Designing a minibinder for a bacterial YCII-related domain-containing protein

The target was a bacterial YCII-related domain-containing protein.

Target sequence: MTEYLIYFNQQWVGDHDEEWFRGRAPLAKAVVDEMRSAGVYVFAGGLVEDVDEAVTADATSGTVLFTDGPFAESKEHLGGLAVVEVPDLDAAKVWAGKLAVACGWPQEVREFGSHPDAG

Starting binder, the first parent sequence: SEEEREEMKEQVLEMAEQLLEMAENSDNEDKDEFENFLRRIQRRARRTDDEDDLEILYPILQIVANMIAQ

Co-folded model of the target and the binder:
């Protein structure tokens, strides 16, 4: 079992009205619920699975920024993420595909913290 | 460089520690989930020698920070 990060850049979301996001939110929530039921869920945030979060996730008004230090000029503009624990990359891509369809924008997958805790 | 990797690692660990304190002091009902994930981030930061892994942990911490702050 390996942890995979499923994420998107905020710029991939596109331009949509509130009604559109409200329509997507229950679809994204259903995918996250599937992750929980399948026992693969680790964490999710910034997806449109909650109507209130969908409105604020489109806003860049989330305000806690770490602007000092070596990361100050990071070019990654993550809009949201999910972390799953699955056997391999192909399994992670299945979940990423479900999220991409549910959210309505692309998702990327990468291995997350790949070195084994089991050792 | 190894000095840059160690500085990035230290920064990620410090950011995660600050967020752990914020979650502990918040009224957020999901604070245990945030704390568990933040500790997972710290564990990964300590174990990785890959700068790319460290670079992605920073924006993840930013998302978690926004969620804690609501």
């Amino acid at each position: 079992m390996t942890e995979y990060l499923i994420y998107f850049n905020q710029q991939w979301v596109g331009d949509h009205d509130e009604e559109w996001f409200r329509g997507r939110a229950p679809l994204a929530k259903a995918v996250v619920d599937e992750m929980r039921s399948a026992g693969v869920y680790v964490f999710a945030g910034g997806l449109v699975e909650d109507v209130d979060e969908a409105v604020t996730a489109d806003a860049t008004s989330g305000t806690v920024l770490f602007t000092d230090g070596p990361f100050a000029e990071s070019k990654e503009h993550l809009g949201g993420l999910a972390v799953v624990e699955v056997p391999d990359l192909d399994a992670a891509k299945v979940w990423a595909g479900k999220l991409a369809v549910a959210c309505g924008w692309p998702q990327e997958v990468r291995e997350f913290g790949s070195h084994p805790d089991a050792g | 460089s190894e000095e840059e990797r160690e500085e990035m690692k230290e920064q990620v660990l410090e950011m995660a520690e600050q967020l752990l304190e914020m979650a502990e002091n918040s009224d957020n009902e999901d604070k245990d989930e945030f704390e568990n994930f933040l500790r997972r981030i710290q564990r990964r930061a300590r174990r990785t020698d890959d700068e790319d892994d460290l670079e992605i942990l920073y924006p993840i911490l930013q998302i978690v920070a926004n969620m804690i702050a609501q």

All structures and binding outcomes here were predicted in silico from a model of the interface, not measured.

The first variant was Q11K+M15L+R44W+I56V. Binder Q11 had touched target P70 and F71, and binder M15 target F66. Binder R44 had formed a salt bridge with target E3, while binder I56 lay against target L5, L78 and R110. In silico, affinity was on par with the parent sequence, which was kept. The tryptophan hydrogen-bonded to target E3 and covered V83 and F112, but the leucine lost target F66 and the valine lost target L5 and L78. Gains and losses may have cancelled.

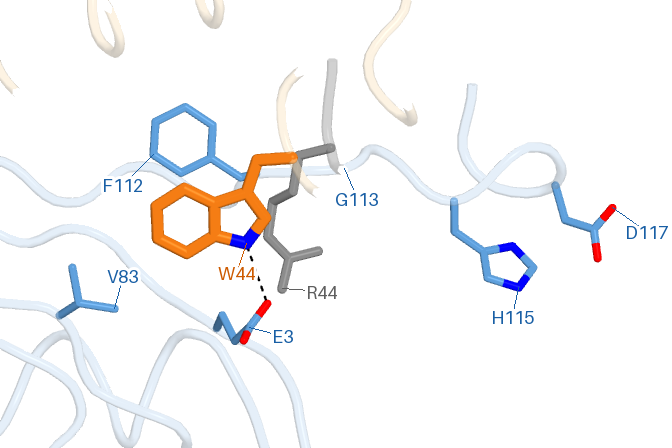
R44W near target E3, V83 and F112, with the old side chain gray, the new one orange and target residues blue. Only one of the repeated predictions is pictured each time, with dashes for its possible hydrogen bonds; a bond that most other predictions lack is treated as absent in the text.

In L54F+I60A, binder L54 had grazed target F71, and binder I60 had rested on target L5, L81 and F112. Predicted affinity stood below that of the parent sequence. The phenylalanine packed against target F71, while the alanine only brushed target L78 and L81. Lost hydrophobic contact or added bulk could have been responsible.

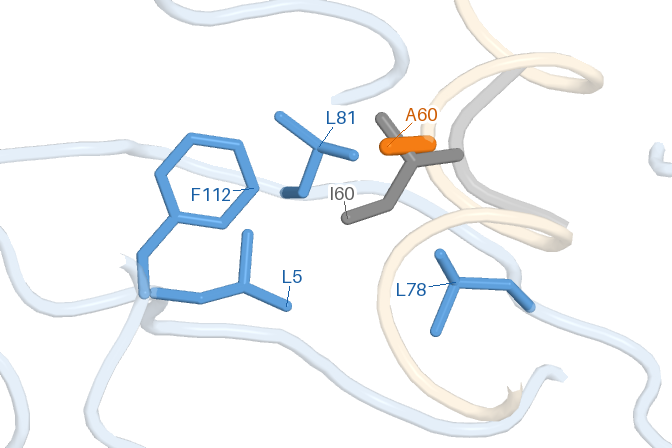
I60A beside target L5, L78, L81 and F112.

D52Y+I56W+L57I+Y58D changed the third helix. Binder D52 and I56 had contacted target R110, binder L57 target F112, and binder Y58 target F66 and F71. Modelled binding was diminished. The tryptophan reached target Y7, and the aspartate traded aromatic packing and a backbone hydrogen bond for a salt bridge with target K75. The first helix also lost contacts with target F71, suggesting that uncovering this ring was costly.

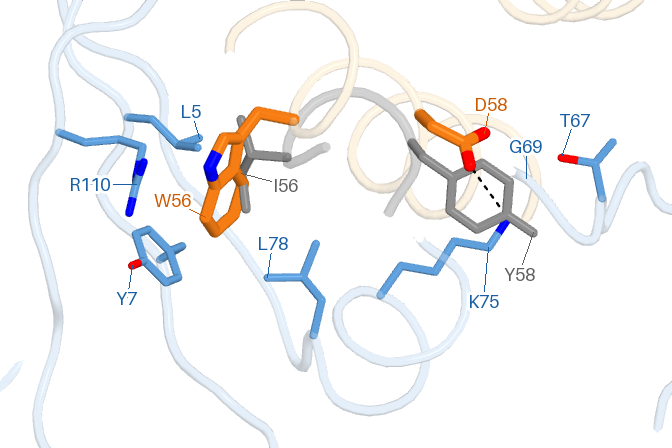
I56W and Y58D with target L5, Y7, K75 and R110.

L19Q+L54G+L57Y+Y58W replaced residues that had contacted target F66 (binder L19 and Y58), F71 (binder Y58 and, faintly, L54) and F112 (binder L57). Predicted binding worsened greatly. The binder could not be placed reliably, so no contacts explained the loss.

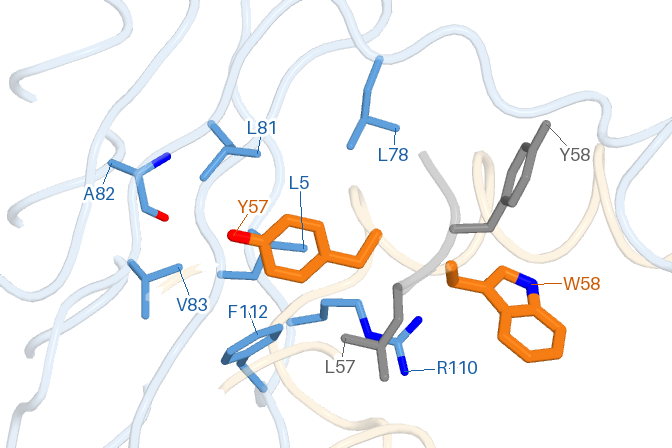
Y58W and L57Y overlaid on the parent pose, with target L78, L81 and F112.

Next came F37K+D53W+Q62T+N66F. Binder F37 had sat among target F43, V83 and F112, and binder D53 had paired with target R110. Binder Q62 had hydrogen-bonded to the backbone of target F66, while binder N66 was peripheral. Computed affinity declined sharply relative to the parent sequence, and no dependable binding arrangement emerged. Putting lysine on a hydrophobic patch and removing a salt bridge were both plausible causes.

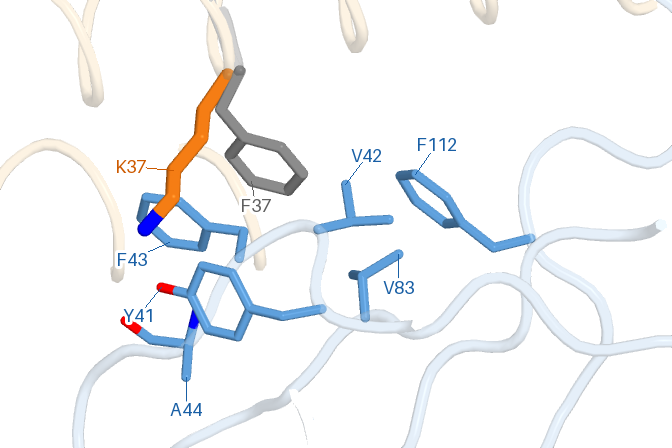
F37K overlaid on the parent pose, near target F43, V83 and F112.

In M15L+N66D, binder M15 had touched target F66, and binder N66 had skimmed target G62, T63 and V64. Predicted affinity stood about level with that of the parent sequence, still the starting binder. The leucine kept target F66 and the aspartate merely grazed target S61, so the interface apparently changed little.

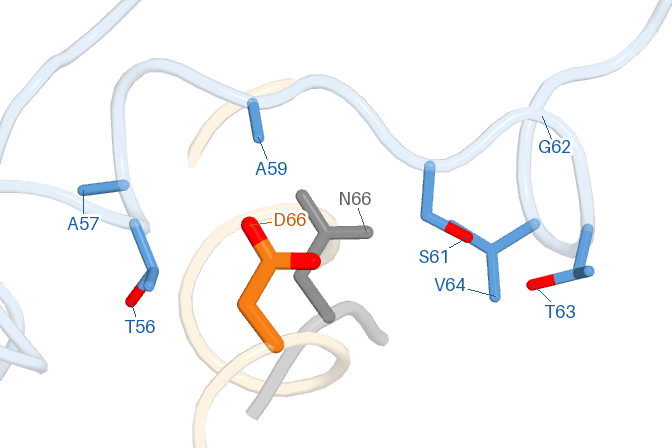
N66D near target S61, G62, T63 and V64.

R44W+D52K+P59G+I63V followed. Binder R44 had paired with target E3, and the backbone of binder D52 had hydrogen-bonded to target R110. Binder P59 and I63 had lain on target L78, the latter also on G80 and L81. Modelled binding was enhanced, and this variant became the parent sequence. The tryptophan rested on target F112, the lysine paired with target E76, and the valine kept target L78 and L81. Binder D50 gained a salt bridge with target R110, and binder E55 a hydrogen bond to target S74. Removing proline and trimming bulk may have let the third helix settle, though no mutation was tested alone.

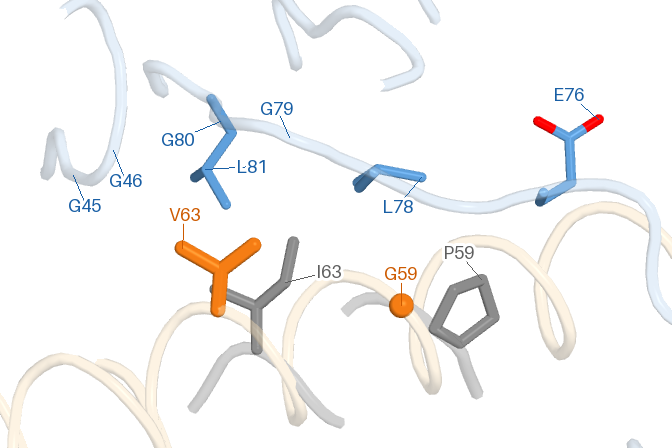
I63V and P59G with target L78, G80 and L81.

In D53Y+I56W+Y58I+G59W, binder D53 had paired with target R110, and binder I56 had touched target Y7, E76 and R110. Binder Y58 had contacted target F66 and F71, and binder G59 had just reached target L78. Predicted binding worsened substantially. The binder shifted, the salt bridge disappeared, and binder W59 spread over target F71, E76, H77 and L78. The large rings may have crowded the helix out of position.

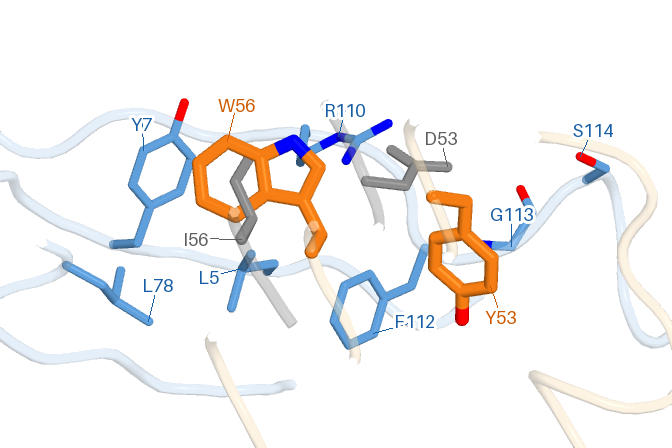
I56W and D53Y near target Y7, R110 and F112.

M15L+N66K altered binder M15, by then against target L65, and binder N66, which had no lasting contact. In silico, affinity improved over the parent sequence, and both mutations were carried forward. Neither new residue touched the target consistently, although binder I56 regained target L78. The contacts did not readily explain the gain.

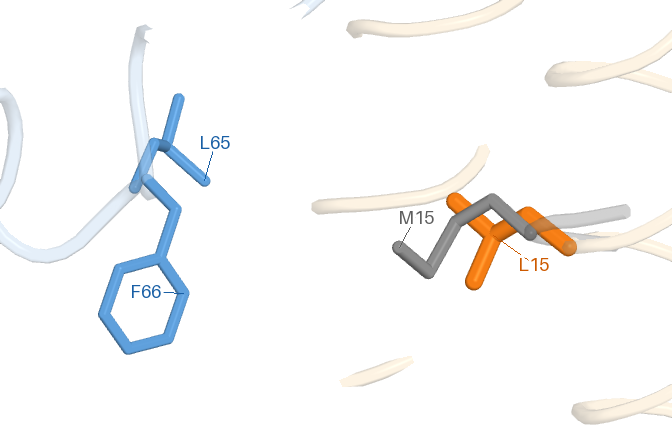
M15L beside target L65 and F66.

In E7Q+E33N+Y58R+Q62Y, binder E7, Y58 and Q62 had touched target P70, F71 and L65 respectively, and binder E33 had hydrogen-bonded to target Y41. Expected affinity stood far below that of the parent sequence. The hydrogen bond vanished, the binder moved, and its first helix lost contacts with target P70 and F71. These outer contacts probably helped to orient the binder.

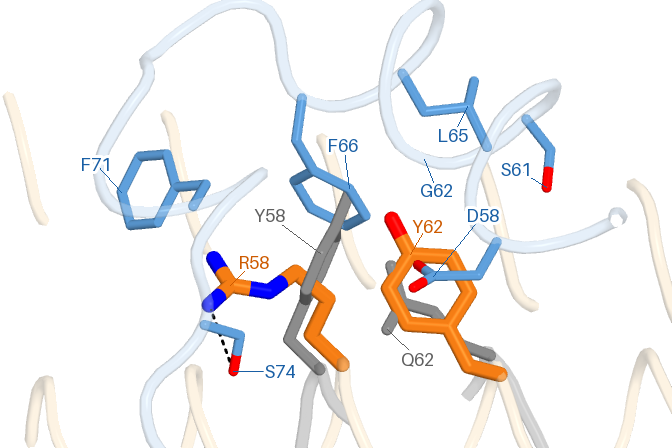
Y58R and Q62Y with target L65, F66 and F71.

D30M+Q62N changed binder D30, a loop residue without a regular target partner, and binder Q62, which had touched target L65. Predicted binding was roughly preserved, and the parent sequence stayed. The methionine found no partner either and the asparagine brushed target V64, suggesting that neither position contributed much.

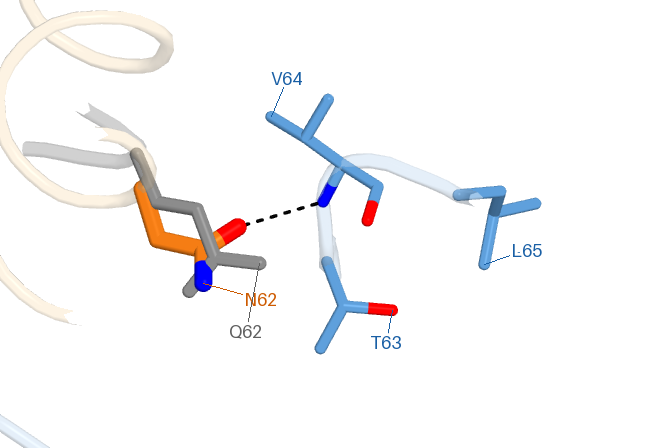
Q62N near target T63, V64 and L65.

In R40Y+D50Y+K52R+G59D, binder R40 and D50 had formed salt bridges with target E3 and R110 respectively. Binder K52 had lain against target R110, and binder G59 near target L78. Computed binding worsened markedly. Both bridges were lost, although binder Y40 hydrogen-bonded to target E3 and binder R52 paired with target E76. The new aspartate pressed a charge against hydrophobic target L78, probably adding to the cost.

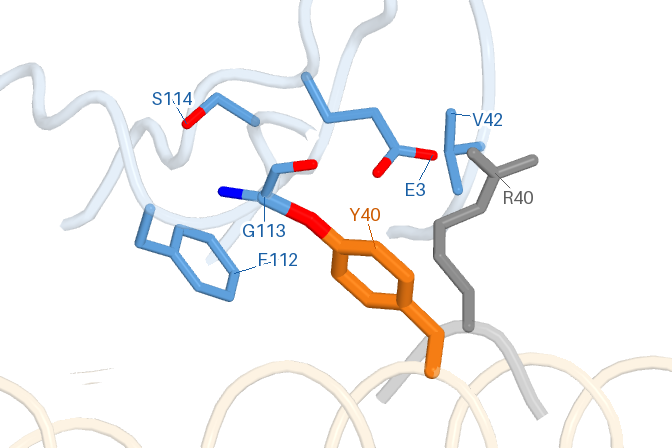
R40Y with target E3, V42, F112 and G113.

In W44V+Y58M+G59I+V63L, binder W44 had covered target E3, V83 and F112, and binder Y58 target F71, while binder G59 and V63 faced target L78. In silico, affinity declined steeply relative to the parent sequence. In a shifted pose, the valine kept only target F112, the methionine lost contact, and both enlarged residues met target L78. Losing aromatic cover while adding bulk there likely spoiled the fit.

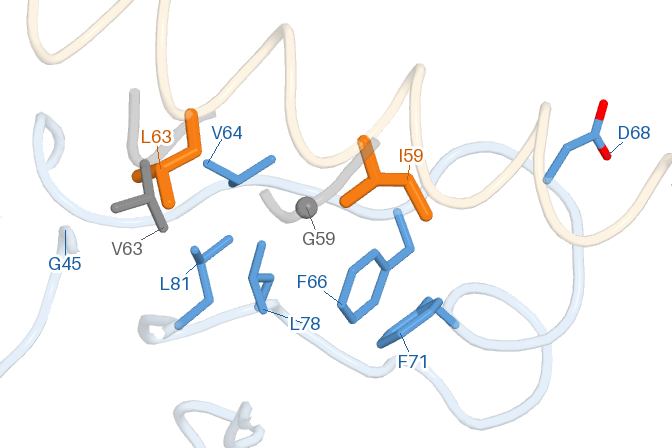
V63L and G59I near target F71, L78 and L81.

D50N+K52Q neutralized two binder residues beside target R110: the aspartate had paired with it, and the lysine had touched it despite their like charges. Predicted affinity stood below that of the parent sequence. The asparagine lost contact, and the glutamine only skimmed target E76 and R110. The salt bridge seemed to be worth more than any relief from repulsion.

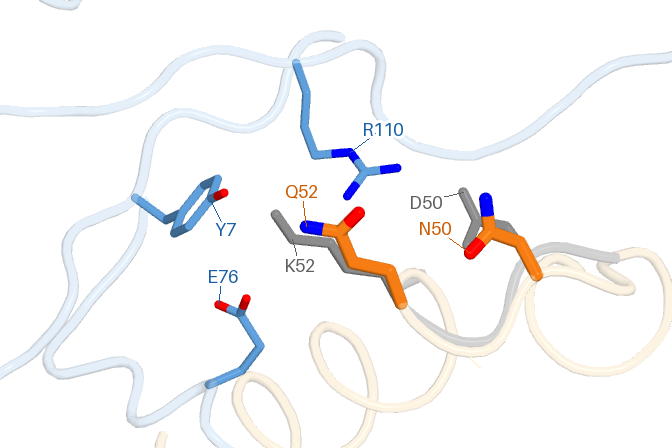
K52Q and D50N with target Y7, E76 and R110.

I56V+I60A shortened binder I56, which had touched target Y7, E76, L78, R110 and F112, and binder I60, which had touched target L5 and L81. Modelled binding was enhanced, making this the parent sequence. The valine kept target Y7, E76 and R110, while the alanine scarcely reached target L78 and L81. Fewer contacts did not explain the gain. Each mutation had appeared earlier in a variant that brought no benefit, so smaller residues may have fitted only together, or alongside binder G59 and V63.

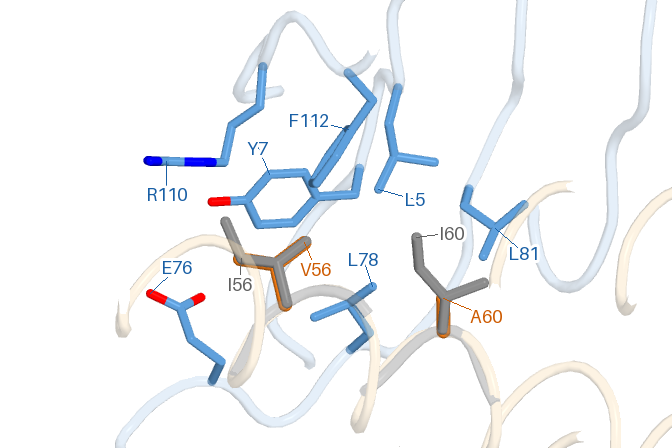
I56V and I60A among target L5, Y7, L78, L81 and R110.

In F37Y+V56Y+Q62M+V63S, binder F37 had covered target F43, L81 and V83, and binder V56 target Y7, E76 and R110. Binder Q62 had grazed target L65, and binder V63 had rested on target L78 and L81. Predicted binding worsened severely, leaving no trustworthy structure of the complex. Crowding by binder Y56 or added hydroxyls on a hydrophobic surface might have contributed.

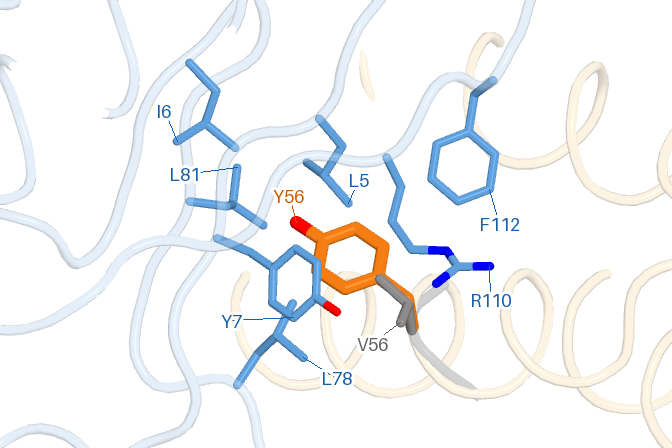
V56Y overlaid on the parent pose, near target L5, Y7 and R110.

F37Y+V63L again changed binder F37 and V63, which had both touched target L81. Computed affinity declined greatly relative to the parent sequence. The tyrosine kept the phenylalanine's contacts, while the leucine left target L78 for G79 and G80, and binder E55 lost its hydrogen bond to target S74. Burying a hydroxyl or pushing the helix outward with a longer side chain could have caused the loss.

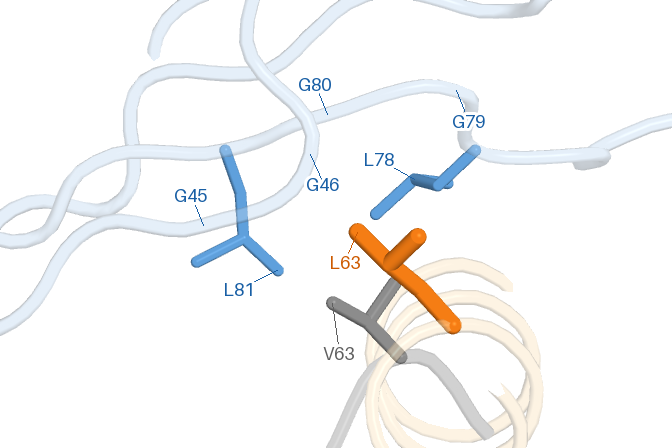
V63L beside target L78, G79, G80 and L81.

The best design carried M15L+R44W+D52K+I56V+P59G+I60A+I63V+N66K and was predicted to bind far better than the starting binder.

Final sequence: SEEEREEMKEQVLELAEQLLEMAENSDNEDKDEFENFLRRIQRWARRTDDEKDLEVLYGALQVVAKMIAQ

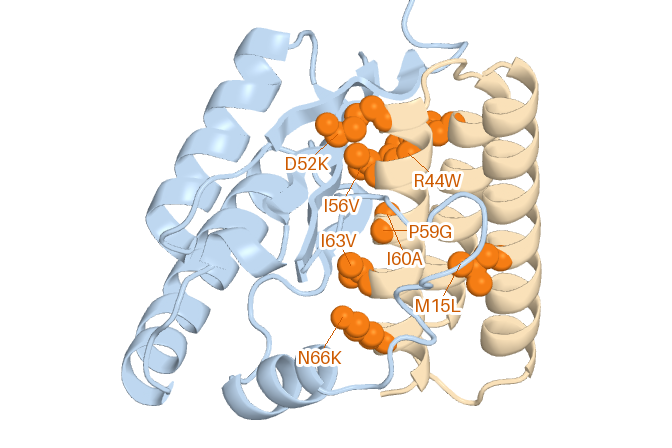
The final complex, with the target pale blue, the binder pale orange and mutated side chains as orange spheres.

The predictions favored hydrophobic cover over the target's strands: binder F37 on target F43, L81 and V83, binder W44 on target V83 and F112, and binder F34, V64 and M67 around target F43. They also favored binder Y58 against target F66 and F71, with the first helix on target P70 and F71. Along the third helix, the preferred combination was small: binder V56, G59, A60 and V63. Around this core, binder R40 paired with target E3, binder D50 and D53 with target R110, and binder K52 with target E76, while binder E33 hydrogen-bonded to target Y41.

The predictions disfavored variants that removed the charges at binder positions 40, 50 or 53, put large rings at 56, enlarged G59 or V63, made 37 more polar, or replaced Y58. Because mutations always came in groups, these preferences described combinations more securely than single residues.